# Shaping a nanobody for a sigma-70-like protein

The site on this sigma-70-like protein from Luteibacter sp. OK325 posed a mixed chemical problem: greasy helical side chains lay among charged residues and acidic loops. A binder covering such a surface has to bury hydrocarbon without stranding polar groups that give up their water.

The target sequence was: MDEQNDSPDVVWAGLLVSLDQLPTDARVAFLLSEVFDMRVEDVAVLIRRDALRCRELVEQARTHIQSVRHEQKERGGTS

The starting nanobody (VHH) was: QVQLQESGGGLEQAGDSLRLSCAASGLHSSSNEMGWFRQAPGKEREFVAYIFTFLDVTYYTNSVKGRFTISRDNAKNTVYLQMNSLKPEDTAVYYCARLRFLADPETEEGYAYWGQGTQVTVSS

In silico complex, binder last:
């Protein structure tokens, strides 16, 4: 069984759905941190939150996205 | 500033194993997409493997499937390429690279940062 390759289109679509399901502040914090590789301290300044709140928002986003990804893999998993 | 440094290259005999490392610095996120490419003498640089641990994704070119394994240690911010059952055709300079968010992992143009490369030589 070759489990080493995922379909890029499926992974990408799942990620977009996950991002759309997030509250706006969590989505923005995640994108700035993960896509733009900004330090959380800089993200916090930009979105006008303290750093602890900003870390919570990024973690909320990460947890949600990974949860959806795990569900996607289990439904589409190999027999 | 993002910097990538490959290490672990060397001279091996066919059938041997070798593990390459790619240490990253200047990255603030652990969700980065990373890839390995290689360039044999006189050839174009070609895709080898890709990892995005955050989404539990790995992807390999056909010639290395089942022999190579890409992995990541987020705590050390290091990507590994475990190369088993080495063949002379695996001889190349191996480069690690950081992919732009959701770019095509097989195309060089999608990668924003590159390491300097590490030489792997496999004798028959």

Residues are numbered sequentially along each chain, not by an antibody scheme. All structures and binding effects here were predicted by a model, and none is an experimental result. Each round made replacements in the running best, initially the starting nanobody, and was compared with it.

## Round 1

Replacing Ser31 to Ile, Phe52 to His, Asp56 to Gly and Leu102 to Gly together sharply decreased predicted affinity. Ser31 in CDR1 had hydrogen-bonded to target Glu34 and Arg62, Asp56 in CDR2 had paired with target Lys73, and Leu102 in CDR3 had rested against target Trp12. The variant gave up a hydroxyl, a charge and a greasy side chain at once. It could not be placed reliably, and no single replacement could be blamed.

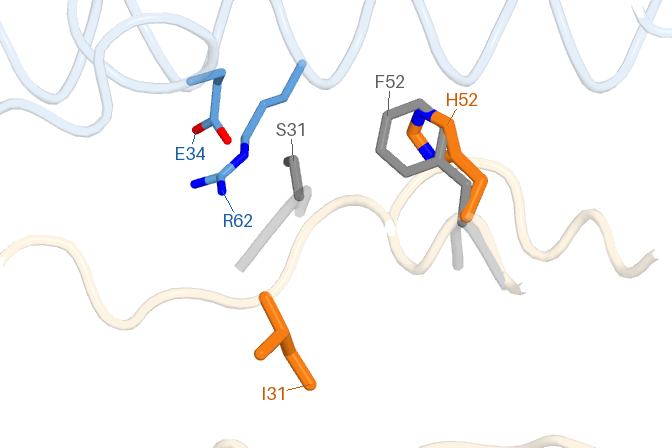
Ser31 to Ile and Phe52 to His are overlaid on the earlier pose near target Glu34 and Arg62, with old side chains gray, new ones orange and target residues blue. The close-ups each come from a single predicted structure, whose polar contacts are dashed; a bond that most other predictions lack is treated as absent in the text.

## Round 2

Thr58 to Tyr, in CDR2, left predicted affinity about the same. Threonine had hydrogen-bonded to the backbone of target Gln4, whereas tyrosine lay against target Asn5 and made a backbone hydrogen bond there. The trade looked even, and Thr58 stayed.

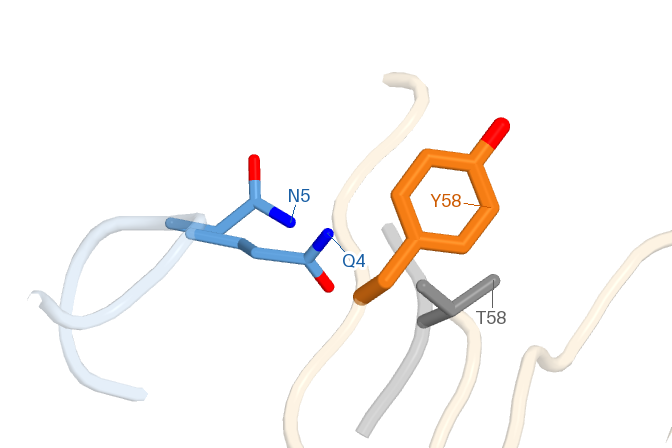
Thr58 to Tyr is shown with target Gln4 and Asn5.

## Round 3

The predicted effect of Thr58 to Met was neutral. Methionine has no hydroxyl and only grazed target Gln4, so threonine's hydrogen bond was apparently dispensable. Binder Phe54 meanwhile exchanged contact with target Gln66 for Glu34. The running best was unchanged.

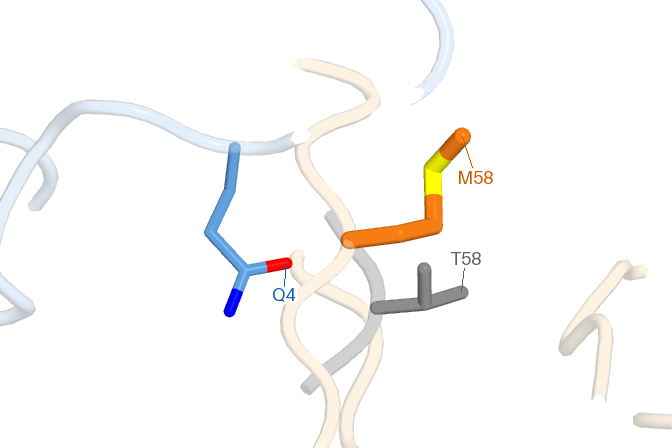
Thr58 to Met is shown beside target Gln4.

## Round 4

Ser29 to His, Phe54 to Lys, Val57 to Glu and Tyr59 to Trp were together strongly disfavored by the calculation. No dependable pose emerged. Ser29 had hydrogen-bonded to target Glu34, and Tyr59 had touched target Asn5. Phe54 had nestled among target Phe30, Arg62, Ile65 and Gln66, with Val57 against target Val11. Putting charges into those two nonpolar contacts was plausibly costly, though neither was tested alone.

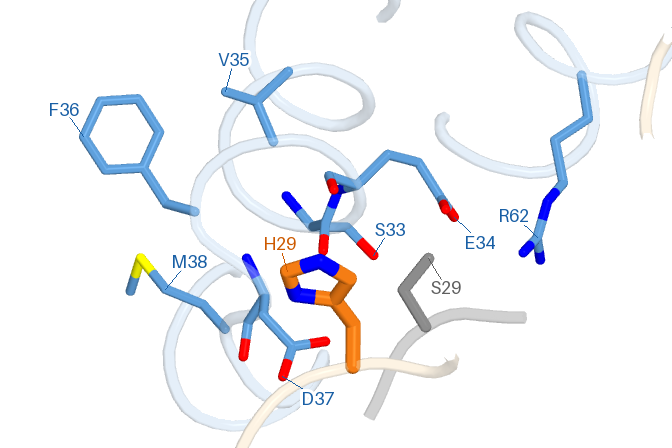
Ser29 to His is overlaid on the earlier pose near target Glu34, Asp37 and Arg62.

## Round 5

His28 to Gln, in CDR1, was predicted to weaken binding. Glutamine kept the backbone hydrogen bond to target Asp37 and still lay along Asp37, Met38 and Arg39, so local contacts did not explain the result. Farther away, binder Phe54 lost touch with target Arg62 and Ile65, perhaps reflecting a shifted pose.

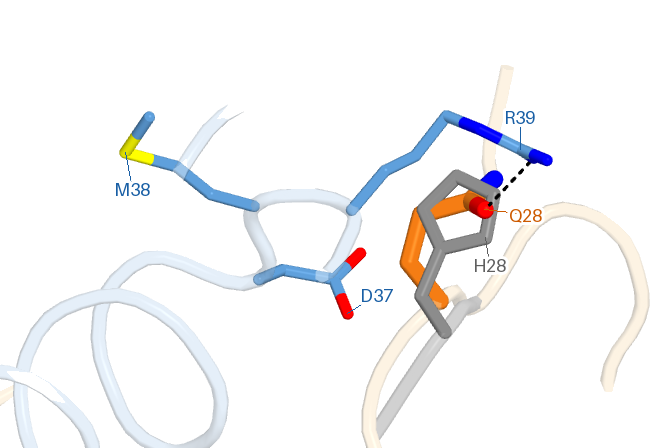
His28 to Gln is shown with target Asp37, Met38 and Arg39.

## Round 6

With His28 to Glu, Ser29 to Tyr, Phe54 to Trp and Leu102 to Met, the nanobody was predicted to bind more weakly. Its placement was uncertain, so any explanation is tentative. Glu28 may have been repelled by target Asp37, and the larger rings at binder positions 29 and 54 may have crowded target Glu34 and the patch around Phe30.

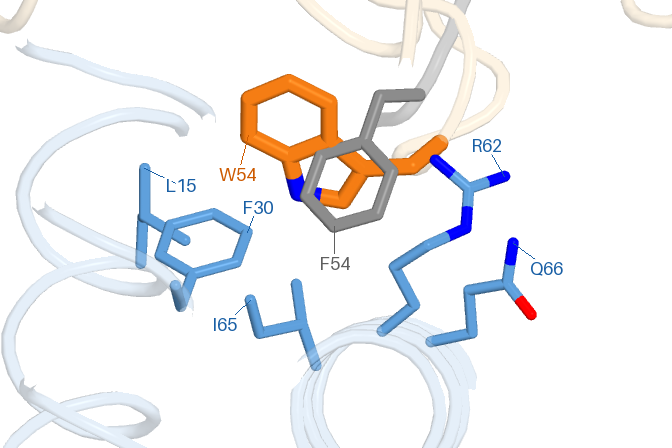
Phe54 to Trp is shown with target Leu15, Phe30, Arg62, Ile65 and Gln66.

## Round 7

Leu55 to Thr, in CDR2, made no appreciable difference to predicted affinity. The shorter, more polar side chain still met target Arg69, but contact with target Leu15 and the backbone hydrogen bond to Arg69 disappeared. The position seemed tolerant, and Leu55 remained.

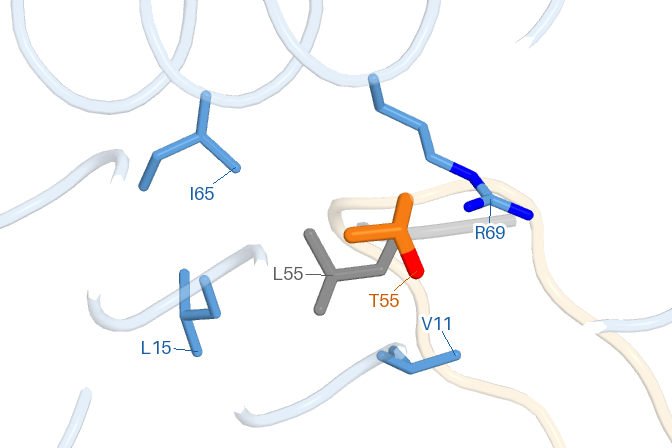
Leu55 to Thr is shown with target Val11, Leu15, Ile65 and Arg69.

## Round 8

Glu33 to Asn, Phe54 to Leu, Leu102 to Phe and Glu106 to Leu together greatly increased predicted affinity, and all were carried forward. Where Leu102 had reached only target Trp12, Phe102 covered Trp12, Leu15 and Leu16, a nonpolar helix face well suited to a broad ring. Leu54 kept the packing against target Phe30, Arg62, Ile65 and Gln66.

Binder positions 33 and 106 had no lasting target contact before or after, although removing their negative charges might have helped near the target's acidic loops. The credit belonged to the set as a whole.

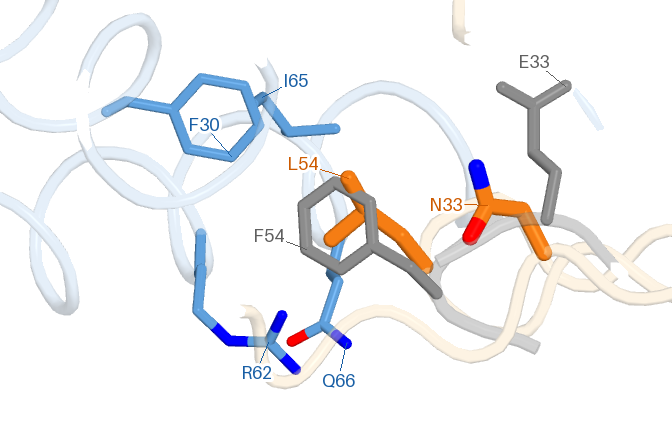
Phe54 to Leu and Glu33 to Asn are shown with target Phe30, Arg62, Ile65 and Gln66.

## Round 9

Thr107 to Val, in CDR3, neither strengthened nor weakened predicted binding. Neither side chain engaged the target. A hydrogen bond from binder Ser31 to target Arg62 reappeared without evident benefit, and the replacement was not kept.

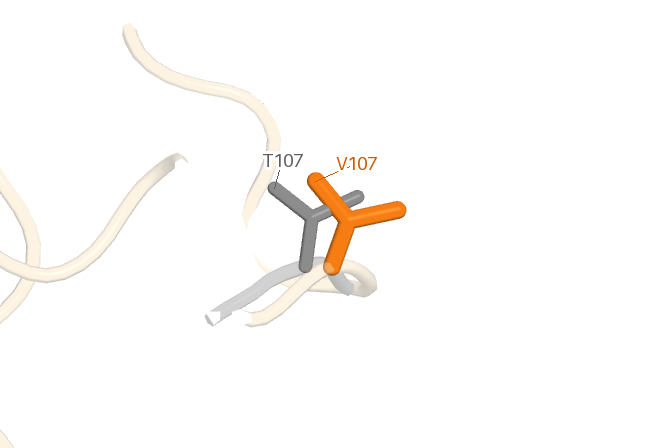
Thr107 to Val is shown, with no target residue near enough to draw.

## Round 10

Predicted affinity decreased with Val57 to Ile. Both side chains sat against target Val11, while binder Leu55 lost contact with target Leu15. The extra carbon may have nudged CDR2 out of a close fit, but the contacts did not establish that.

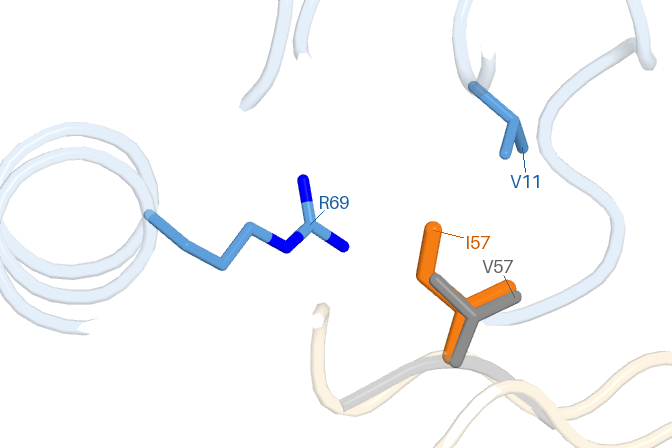
Val57 to Ile is shown with target Val11 and Arg69.

## Round 11

Phe102 to Tyr had a large negative predicted effect. The ring still met target Trp12 and Leu16 but no longer Leu15, and hydrogen bonds from binder Ser29 and Ser31 to target Glu34 were lost. Tyrosine adds only a hydroxyl, which probably found no partner on this greasy surface and displaced the binder.

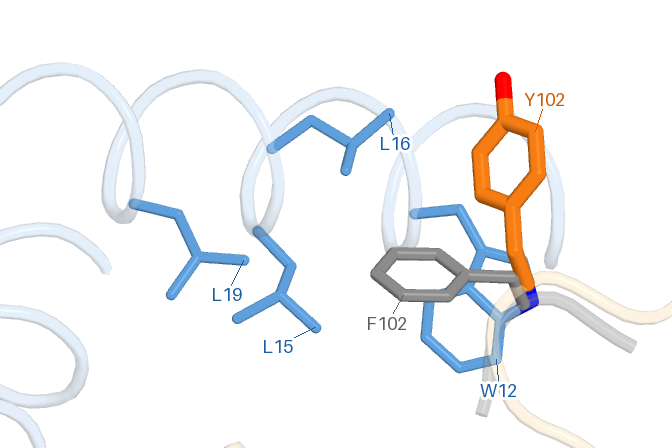
Phe102 to Tyr is shown with target Trp12, Leu15, Leu16 and Leu19.

## Round 12

Asn32 to Thr, in CDR1, was predicted to strengthen binding and entered the running best. Neither residue held a contact with the target, suggesting an indirect effect on loop shape. Binder Ser31 gained a hydrogen bond to target Arg62, and binder Tyr59 gained one to the backbone of target Asp6. However, that Ser31 bond had brought no benefit in round 9, so the contacts offered only a partial explanation.

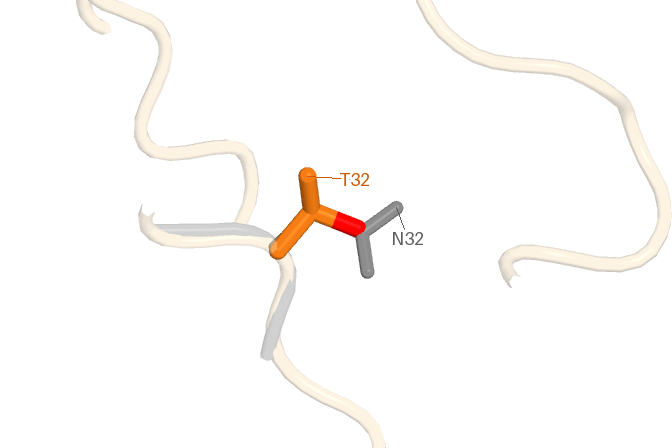
Asn32 to Thr is shown, with no target residue within drawing range.

## Round 13

Thr107 to Val, now alongside Thr32, again left predicted affinity essentially level. The position stayed clear of the target, although neighboring Leu106 picked up target Met1. Thr107 was retained.

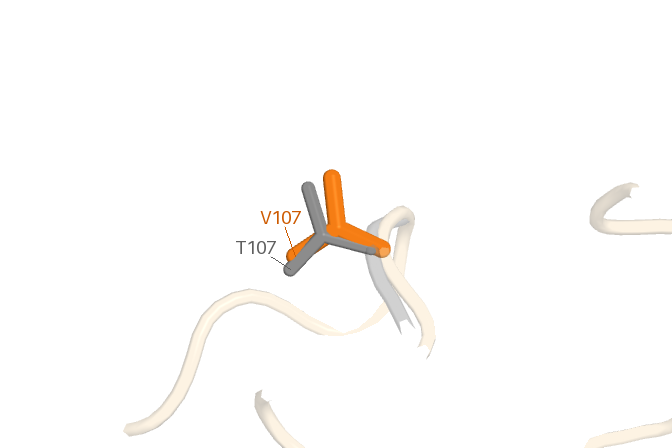
Thr107 to Val is shown without target residues, none being close enough.

## Round 14

The calculation was indifferent to Tyr59 to Asp, in CDR2. Tyrosine had hydrogen-bonded to the backbone of target Asp6 and Ser7 and leaned on Pro8, while aspartate only lay against target Asn5. Either those contacts were worth little, or new packing of binder Leu55 against target Trp12 and Leu15 compensated. Tyr59 stayed.

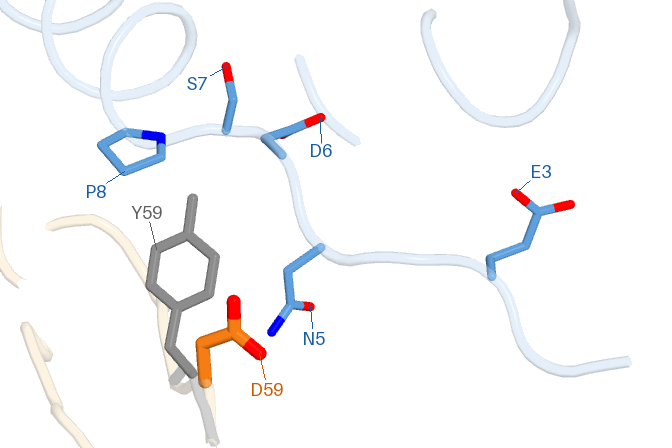
Tyr59 to Asp is shown with target Asn5, Asp6, Ser7 and Pro8.

## Round 15

The combination of Leu55 to Ile, Val57 to Tyr, Leu99 to Val and Arg100 to Lys was disfavored by the calculation. Ile55 lost target Val11 and the backbone hydrogen bond to target Arg69, and the two CDR3 positions no longer brushed target Trp12. Tyr57 reached the backbone of target Asp6, but binder Asp56 lost its salt bridge to target Lys73. Extra bulk at position 57 may again have disturbed CDR2, though the causes could not be separated.

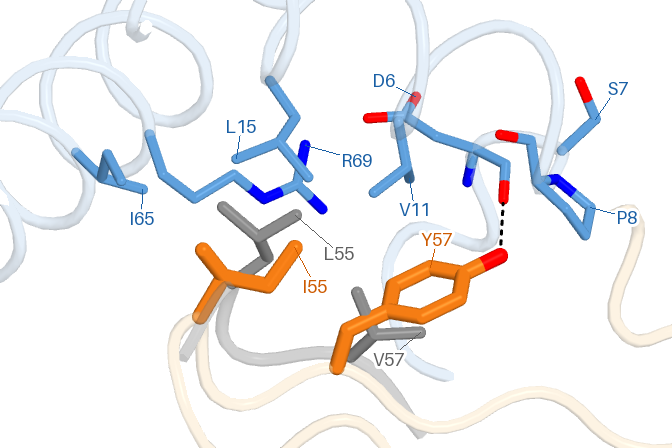
Leu55 to Ile and Val57 to Tyr are shown with target Asp6, Val11, Leu15 and Arg69.

## Round 16

Ser31 to Leu was predicted to bind much more weakly. Serine had hydrogen-bonded to target Glu34 and Arg62, whereas leucine engaged neither, and binder Ser29 also lost its bonds to Glu34. A small hydroxyl evidently suited these charged groups far better than a bulky hydrocarbon, consistent with the Ile31 variant of round 1.

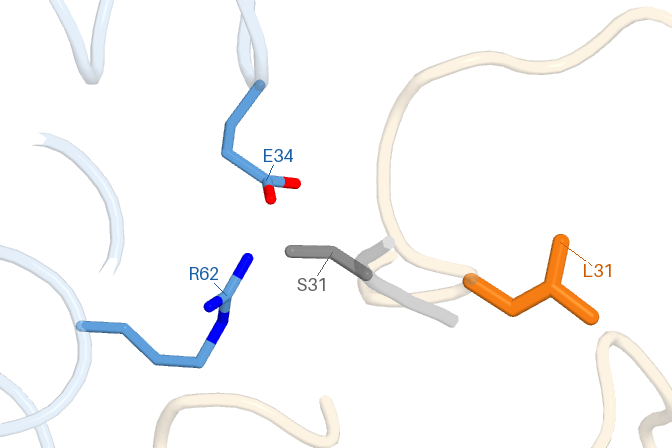
Ser31 to Leu is shown with target Glu34 and Arg62.

## Round 17

Leu27 to Val, in CDR1, produced no clear change in predicted affinity. Both residues only skimmed target Asp37, so there was probably little to gain or lose. Leu27 was kept.

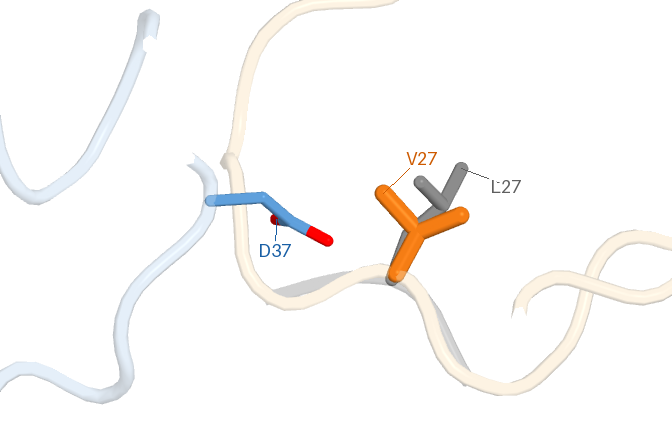
Leu27 to Val is shown beside target Asp37.

## Round 18

Thr32 to Val, Leu99 to Ala, Phe102 to Gly and Ala103 to Gly were jointly predicted to weaken binding severely. Gly102 left target Leu15 and Leu16 behind and scarcely reached Trp12, while the backbone hydrogen bond from binder position 103 to Trp12 vanished. A new salt bridge from binder Arg98 to target Asp37 did not make up the difference. Losing the ring was a likely contributor, and adjacent glycines may also have loosened CDR3.

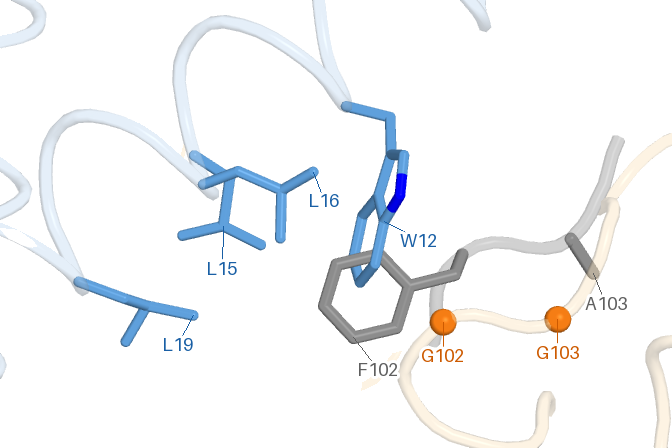
Phe102 to Gly and Ala103 to Gly are shown with target Trp12, Leu15, Leu16 and Leu19.

## Round 19

Leu99 to Gly, in CDR3, increased predicted affinity and was carried forward. Leucine had been only marginally in contact with target Trp12, and glycine made no persistent contact. Elsewhere, binder Leu55 gained packing against Trp12, and binder Ser31 against target Glu34. Removing the side chain or freeing the backbone may have let the loops settle closer. Valine and alanine here had been tried only with other replacements, so their own effects remained unknown.

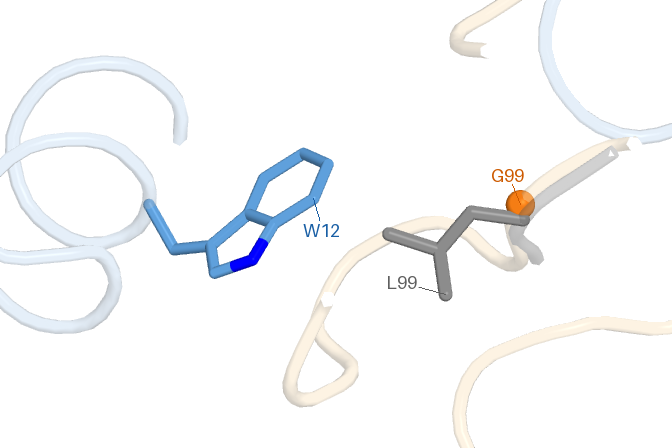
Leu99 to Gly is shown beside target Trp12.

## The final design and what this target wants

The best design overall carried Asn32 to Thr, Glu33 to Asn, Phe54 to Leu, Leu99 to Gly, Leu102 to Phe and Glu106 to Leu. It was predicted to bind far more tightly than the start, with a confidently modelled interface.

Its sequence was: QVQLQESGGGLEQAGDSLRLSCAASGLHSSSTNMGWFRQAPGKEREFVAYIFTLLDVTYYTNSVKGRFTISRDNAKNTVYLQMNSLKPEDTAVYYCARGRFFADPLTEEGYAYWGQGTQVTVSS

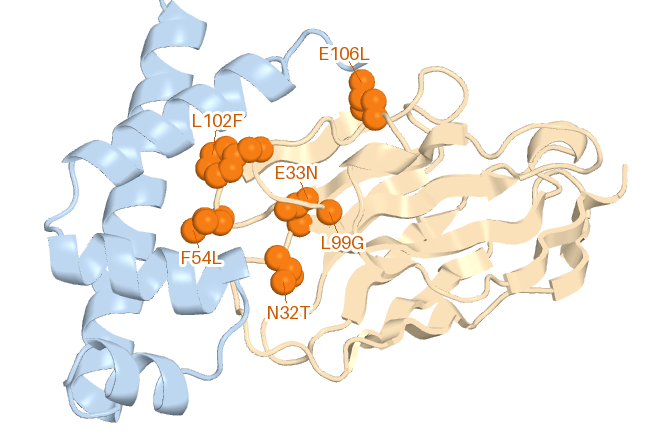
The final complex is shown with the target pale blue, the binder pale orange and side chains that differ from the start as orange spheres.

The predictions favored nonpolar cover for target Trp12, Leu15 and Leu16, supplied by binder Phe102 with Phe101 and Leu55 nearby. They also favored small hydroxyl side chains at target Glu34 and Arg62, where binder Ser31 anchored a network shared with Ser29 and Ser30.

Around these patches, histidine was preferred to glutamine at binder position 28, and valine to isoleucine at 57. Leu54 fitted beside target Phe30 and Ile65, and Asp56 paired with target Lys73, though neither was tested alone. Thr32 and Gly99 were favored, apparently for indirect reasons, while binder positions 27, 55, 58, 59 and 107 tolerated the single replacements tried.

The calculations argued most strongly against a bulky hydrocarbon at binder position 31 and a hydroxyl on the ring at 102. In both cases, the chemistry that suited one patch of this target appeared to be a liability at the other.